The target is the Tsi6 domain-containing protein from an unclassified Ideonella.

Target sequence: MTHPSPIPQALTRCLELLQTHPHSQPLQSCKAQLEYLQELVDGRRQDAQRLNEIILGVYAAREFEALDMGFAEMLYAVEDVVKTLKA

Starting binder sequence: SEEAEEEAEKELKESREFIQKFRKMMAEGDSNFDSEETMEIASELIIRLKNALKAVEGEDPKLARRIEYRMEVLKQVWAALLKRMKKQQQ

Co-folded model of the target and the binder:
């Protein structure tokens, strides 16, 4: 069974949440991190050292489980991808 | 087991409530708040989450992952409290 790729799935949801919370610093930070990851995976960026700056799982646990559990789970799944990219 | 998962969800809820209370108190500048006592509570919650993690990690990897990140947030709270306590001793 095919699963959606977690990075674009999370980015889509992040952009939806930004429509109702346009000034949310946590959501803006998640958007920037997800955009970086998508560009890196697509080969449009080469600066993989910034993978160490990714904190999406902490944002999920601190900010988003109460607001949108589905988004929090997407961020945890993206963190699994980050772990494989760092390996 | 269902019982281990229910206990883990309880611990996740309680630690989230503690974190939200801590962040509110820090944002409002609450001067009545005891840093050392709050560090002890954060340490207790980390221990309780570690026990909950052991109970579920072999059977519910998504729940285990949530617990691990919650513990990381609590460690950040603990570090912030330590910094605050050192400033208060000056």
């Amino acid at each position: 069974m095919t699963h959606p790729s977690p990075i674009p799935q999370a980015l889509t949801r992040c952009l939806e949440l930004l429509q109702t919370h346009p000034h949310s610093q946590p959501l803006q930070s998640c958007k920037a991190q997800l955009e970086y990851l998508q560009e890196l995976v697509d080969g449009r960026r080469q600066d993989a050292q910034r993978l160490n700056e990714i904190i999406l799982g902490v944002y999920a646990a601190r900010e988003f489980e109460a607001l949108d559990m589905g988004f929090a789970e997407m961020l945890y799944a993206v963190e699994d991808v980050v772990k494989t990219l760092k390996a | 087991s269902e019982e281990a998962e229910e206990e883990a969800e309880k611990e996740l809820k309680e630690s989230r409530e503690f974190i939200q209370k801590f962040r509110k108190m820090m944002a409002e500048g609450d001067s009545n708040f005891d840093s050392e006592e709050t560090m002890e509570i954060a340490s207790e919650l980390i221990i309780r989450l570690k026990n909950a993690l052991k109970a579920v990690e072999g059977e519910d990897p998504k729940l285990a992952r949530r617990i691990e990140y919650r513990m990381e947030v609590l460690k950040q709270v603990w570090a912030a409290l330590l910094k605050r306590m050192k400033k208060q001793q000056q």

All structures and binding outcomes described here are computed predictions, and none rests on experiment.

## Design 1: Y69->N

Binder Y69, in helix 3, rests against target G57, V58, Y76 and E79. When Y69->N is applied, contact with the target is predicted to weaken sharply. No reliable complex emerges, probably because asparagine cannot cover the surface that the ring occupies. The starting binder remains the reference, the best design so far and the basis for the next.

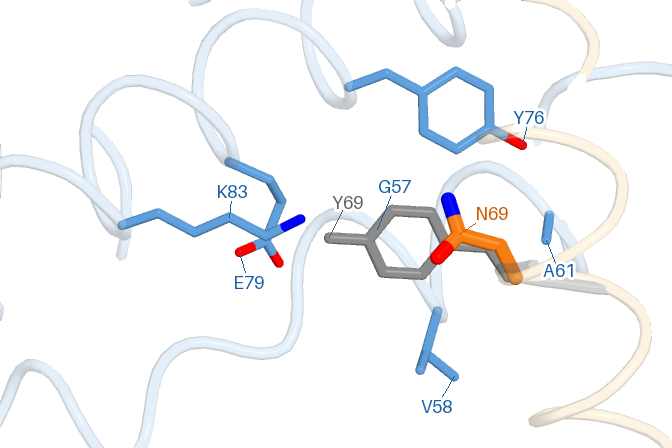
Y69->N laid onto the reference pose near target G57, V58, Y76 and E79, with the old side chain gray, the new one orange and target residues blue. Each close-up shows one of several predicted models, with close polar atoms joined by dashes; some don't hold up in repeat predictions, and the text doesn't count them.

## Design 2: Y69->D

Y69->D replaces the same ring with a short acid. Judged against the reference, it confers greatly diminished predicted binding and is discarded. The model cannot place this binder with confidence. Repulsion from target E79 may contribute, but neutral asparagine also fares badly, which points to lost packing.

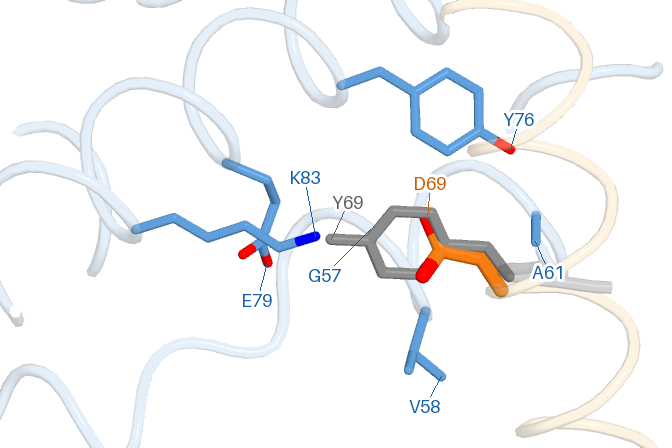
Y69->D among target G57, V58, Y76 and E79.

## Design 3: R16->V

Binder R16, in helix 1, only grazes target E65 and A66. From what the model says, R16->V likely enhances binding, and this design becomes the reference. The valine makes only marginal contact with target A61, so the contacts do not explain the gain.

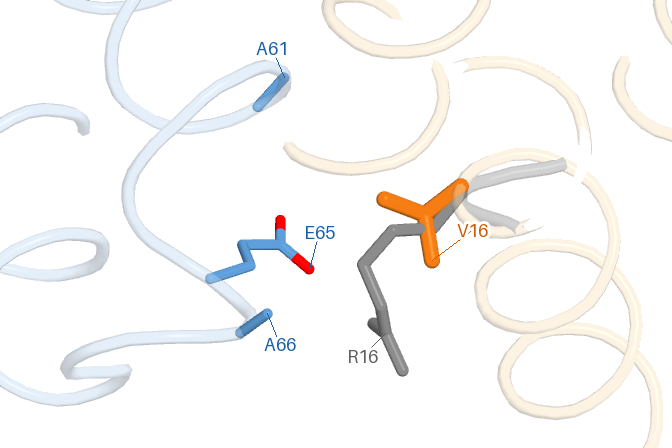
R16->V beside target A61, E65 and A66.

## Design 4: R66->K and Y69->K

In helix 3, binder R66 forms a salt bridge with target E65 and lies against target M69 and Y76. Binder Y69, in the current reference, adds a hydrogen bond with target E79 to its packing. Should the binder carry R66->K and Y69->K, its predicted affinity will fall steeply, so neither is kept. The binding mode becomes uncertain. Lysine preserves the charge at position 66, but both positions lose a flat group that plausibly fits against target Y76.

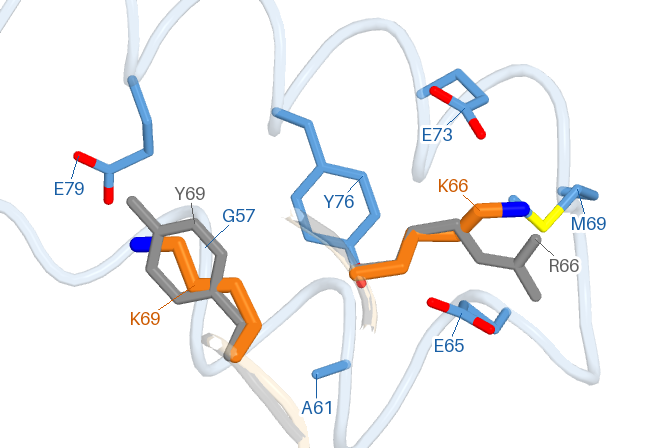
R66->K and Y69->K laid onto the reference pose near target E65, M69, Y76 and E79.

## Design 5: R23->E and V73->W

Binder R23, in helix 1, pairs with target E63 and lies against target R62 despite their like charges. Binder V73, in helix 3, touches target V58 and R62. With R23->E and V73->W applied, modelled contact should weaken severely, and the reference stands. No dependable arrangement is found. The charge reversal could repel target E63, the tryptophan could crowd a valine-sized space, or both.

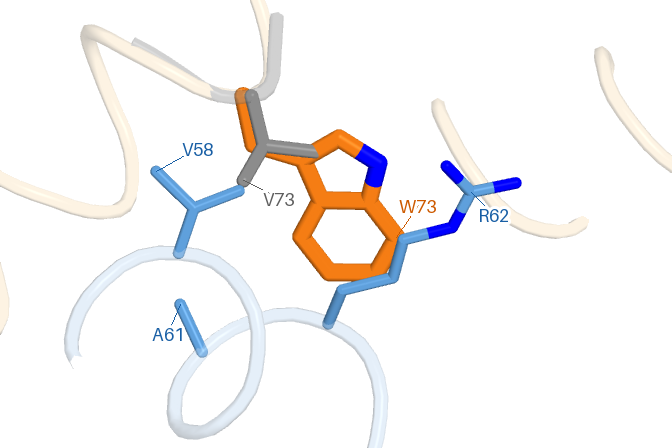
V73->W beside target V58, A61 and R62.

## Design 6: R66->Q and Q76->E

R66->Q removes the charge that pairs with target E65, while Q76->E alters a helix 3 residue that brushes target V58 and R62. Relative to the reference, the pair confers much poorer computed binding and is set aside. The binder has no well-defined placement. Both mutations make it more negative, which may suit this largely acidic site poorly.

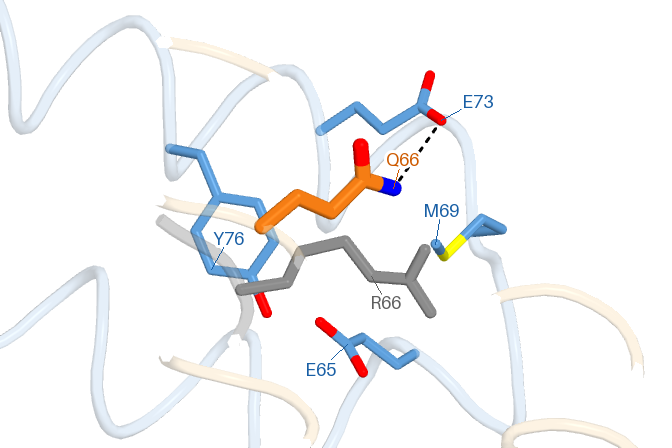
R66->Q near target E65, M69, E73 and Y76.

## Design 7: R70->F

Binder R70, in helix 3, donates a hydrogen bond to the backbone of target A61 and forms a salt bridge with target E65. According to the model, R70->F likely diminishes binding greatly, so the reference is unchanged. The prediction yields no trustworthy contacts. Phenylalanine can make neither polar interaction, and its rigid ring may fit too poorly near the target backbone to compensate.

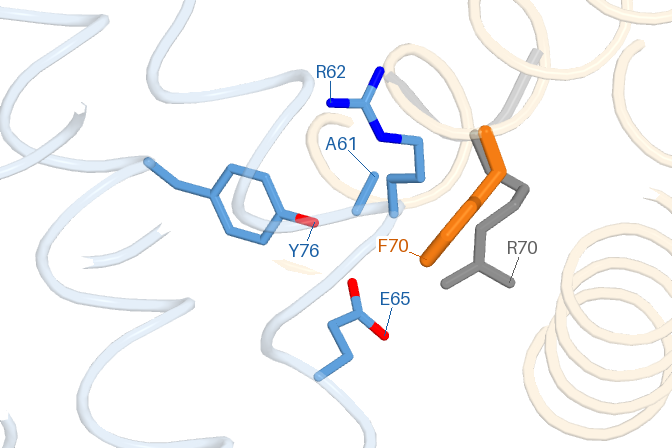
R70->F laid onto the reference pose near target A61, R62 and E65.

## Design 8: V16->K and Y69->M

Binder V16 lightly touches target A61, and binder Y69 covers target G57, V58, Y76 and E79. If the binder carries V16->K and Y69->M, its affinity is expected to drop far below that of the reference, and both are rejected. No convincing complex forms. Loss of the ring would agree with the earlier results at position 69, although the lysine may share responsibility.

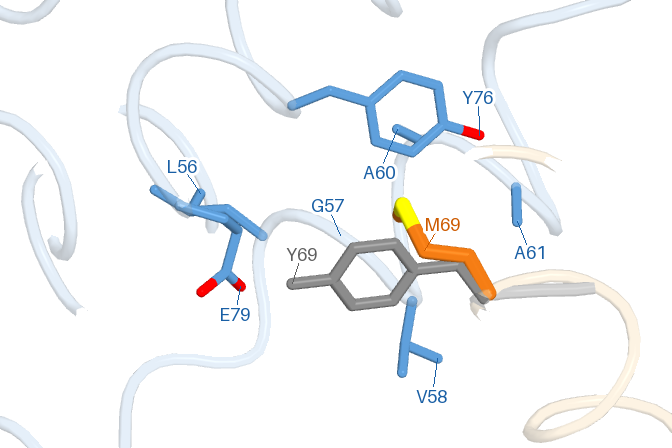
Y69->M laid onto the reference pose near target G57, V58, Y76 and E79.

## Design 9: Q20->E

Binder Q20, in helix 1, hydrogen-bonds to the backbone of target R62. When Q20->E is introduced, predicted contact should weaken, so glutamine is retained.

The glutamate merely skims target A66. Elsewhere, binder V73 gains packing against target A61 and binder Q76 a hydrogen bond to target R62, while binder R23 no longer lies against that arginine. A carboxylate cannot donate a hydrogen bond to a backbone carbonyl as an amide can, and the new contacts apparently do not repay that loss.

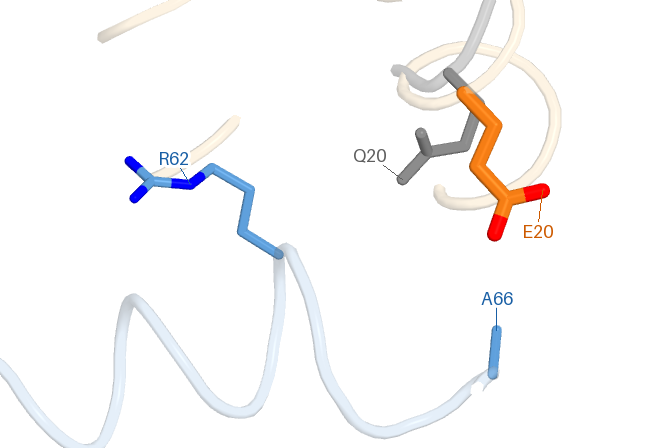
Q20->E beside target R62 and A66.

## Design 10: Y69->F and A80->E

Y69->F removes the hydroxyl that bonds to target E79, and A80->E changes a helix 3 position with no lasting target contact. Compared with the reference, the pair confers improved predicted binding, and both are carried forward.

Binder F69 still covers target G57, V58, Y76 and E79, while binder E80 makes no consistent contact. The hydroxyl thus appears dispensable so long as the ring remains. The contacts do not explain the gain, which cannot be assigned to either mutation alone.

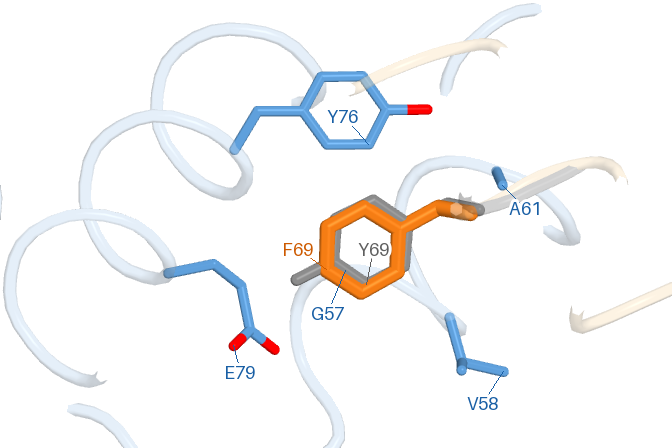
Y69->F among target G57, V58, Y76 and E79.

## Design 11: R23->Y and F69->M

R23->Y replaces the salt-bridge partner of target E63, and F69->M replaces the ring lying against target G57, V58, Y76 and E79. The model suggests that together they greatly diminish binding, and neither is adopted. The binder's position is unresolved. Methionine is hydrophobic but may be a poor substitute for a flat ring, though the lost charge at position 23 could also account for the result.

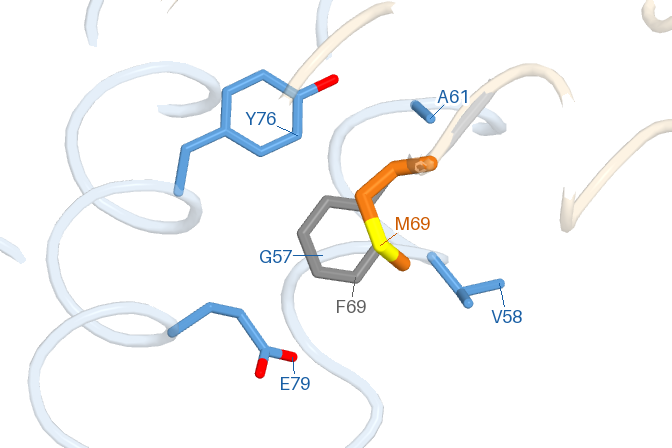
F69->M laid onto the reference pose near target G57, V58, Y76 and E79.

## Design 12: E72->F

Binder E72, in helix 3, sits against target V58. Should the binder carry E72->F, its predicted affinity will hold roughly steady, and the reference is not replaced. The phenylalanine meets the same valine and finds no further partner. That an acid and an aromatic ring serve about equally suggests a tolerant, peripheral position.

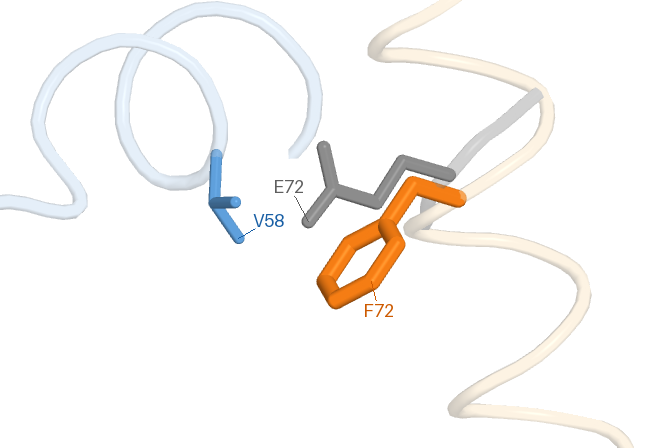
E72->F beside target V58.

## Design 13: R66->L

Binder R66 combines a salt bridge to target E65 with packing against target M69 and Y76. Once R66->L is applied, contact is expected to weaken drastically, and arginine stays. The model settles on no clear complex. Leucine could in principle suit the methionine and tyrosine, so hydrophobicity seems insufficient without arginine's reach and charge.

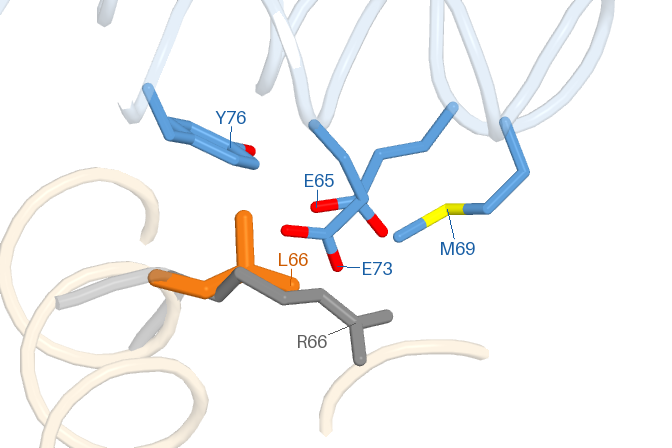
R66->L laid onto the reference pose near target E65, M69 and Y76.

## Design 14: R66->I

R66->I exchanges the same arginine, the partner of target E65, for a β-branched side chain. Set against the reference, it confers far weaker modelled binding and is dropped. Again the binder cannot be reliably placed. The agreement with leucine suggests that losing arginine matters more than the branching of its replacement.

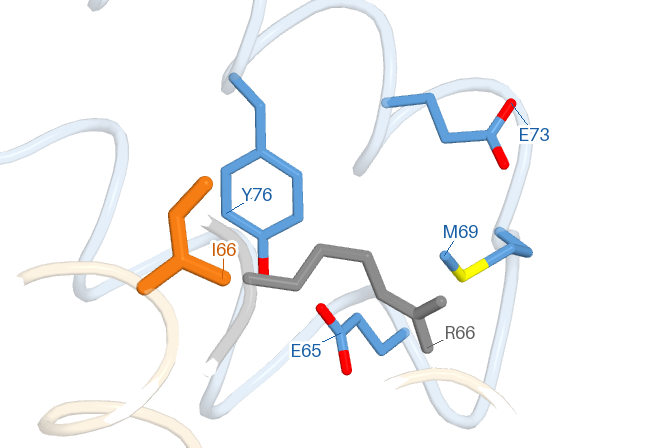
R66->I near target E65, M69, E73 and Y76.

## Design 15: R23->L

Binder R23 contacts both R62 and E63 of the target. By the model's account, R23->L likely diminishes binding severely, and it is not retained. No credible interface remains. Leucine removes the like charge beside target R62 but also the salt bridge to target E63, and the bridge appears to matter more.

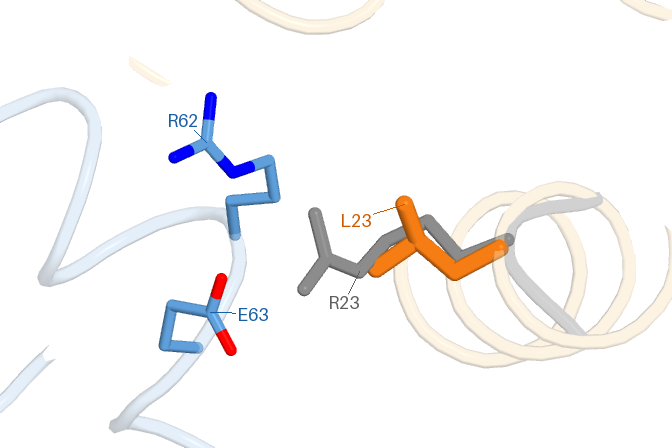
R23->L laid onto the reference pose beside target R62 and E63.

## Design 16: A4->D and R23->L

Here R23->L, at the position facing target R62 and E63, is joined by A4->D, at a helix 1 position without stable target contact. With both, computed affinity falls sharply, and the reference holds. The complex is again ill-defined. Since R23->L has this effect alone, the aspartate apparently offers no rescue.

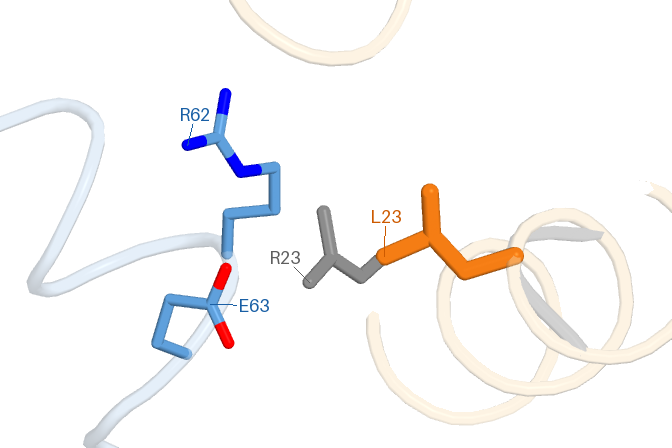
R23->L superposed on the reference pose, with target R62 and E63.

## Design 17: R65->Y and R66->V

Binder R65, in helix 3, lies against target Y76 and D80 and forms a salt bridge with the latter, while binder R66 pairs with target E65. When R65->Y and R66->V are applied, modelled contact should weaken greatly, so both arginines are kept. No secure binding mode is found. Losing both salt bridges is a plausible cause, but position 66 is so sensitive that the cost of R65->Y remains unknown.

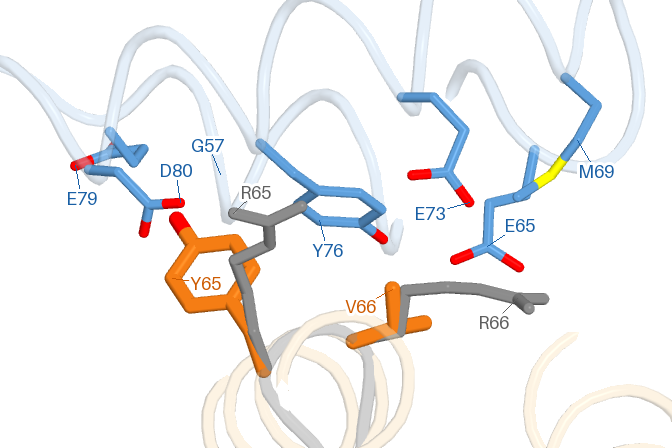
R65->Y and R66->V laid onto the reference pose near target E65, M69, Y76 and D80.

## Design 18: R23->N and V73->I

R23->N shortens and neutralizes the partner of target E63. V73->I enlarges a residue that, in this reference, meets target V58, A61 and R62. Judged against the reference, the pair confers much weaker predicted binding and is abandoned. The model offers no firm placement. Loss of the salt bridge would explain this, leaving the effect of isoleucine undetermined.

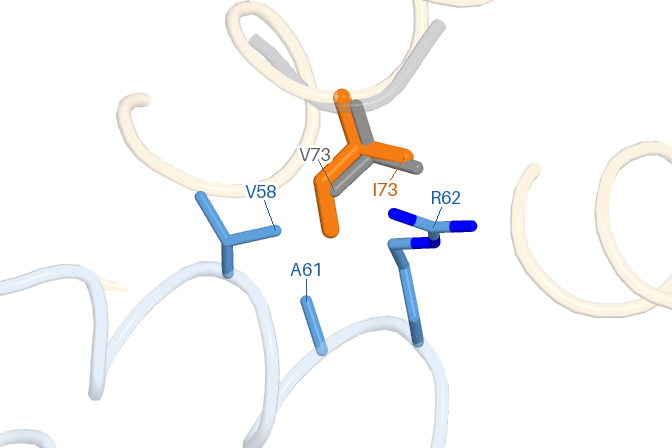
V73->I beside target V58, A61 and R62.

## Design 19: R70->M and E72->L

Binder R70 bonds to the backbone of target A61 and pairs with target E65, and binder E72 rests on target V58. From what the model says, R70->M with E72->L likely enhances binding greatly, and this design becomes the reference.

Binder M70 lies against target A61 and E65, while binder L72 only brushes target V58. Binder V16 and Q20 now pack against target A66, binder R66 gains a salt bridge to target E73, and binder R23 loses its packing against target R62. Flexible methionine may fit where phenylalanine does not, letting both helices settle onto the target, but neither mutation is tested alone.

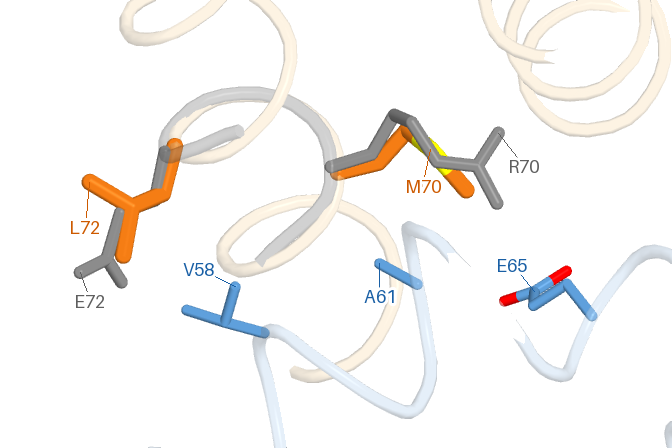
R70->M and E72->L beside target V58, A61 and E65.

## What the target asks of a binder

Design 19 is the best overall and is predicted to bind far better than the starting binder, through a confidently modelled interface. It carries R16->V, Y69->F, R70->M, E72->L and A80->E.

Final binder sequence: SEEAEEEAEKELKESVEFIQKFRKMMAEGDSNFDSEETMEIASELIIRLKNALKAVEGEDPKLARRIEFMMLVLKQVWAELLKRMKKQQQ

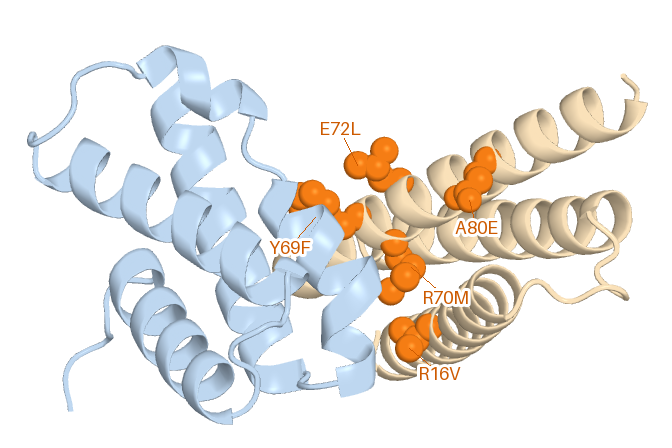
The final complex, with the target pale blue, the binder pale orange and the side chains that differ from the start as orange spheres.

The predictions favor an aromatic ring at binder position 69, against target G57, Y76 and E79, with no need for a hydroxyl. They also favor arginines facing the target's acids: binder R23 for target E63, and binder R66 for target E65 and E73, with packing against target M69 and Y76. Binder Q20 supplies a hydrogen-bond donor for the backbone of target R62. Binder R65, paired with target D80, and binder V73, against target V58 and R62, also belong to the interface, although neither is varied in isolation.

Near target A61, E65 and A66, the predictions favor valine at binder position 16 and methionine at 70, the latter in combination with leucine at the apparently tolerant position 72. They disfavor small polar residues at binder position 69, aliphatic replacements for the arginines at 23 and 66, an acid at 20 and phenylalanine at 70.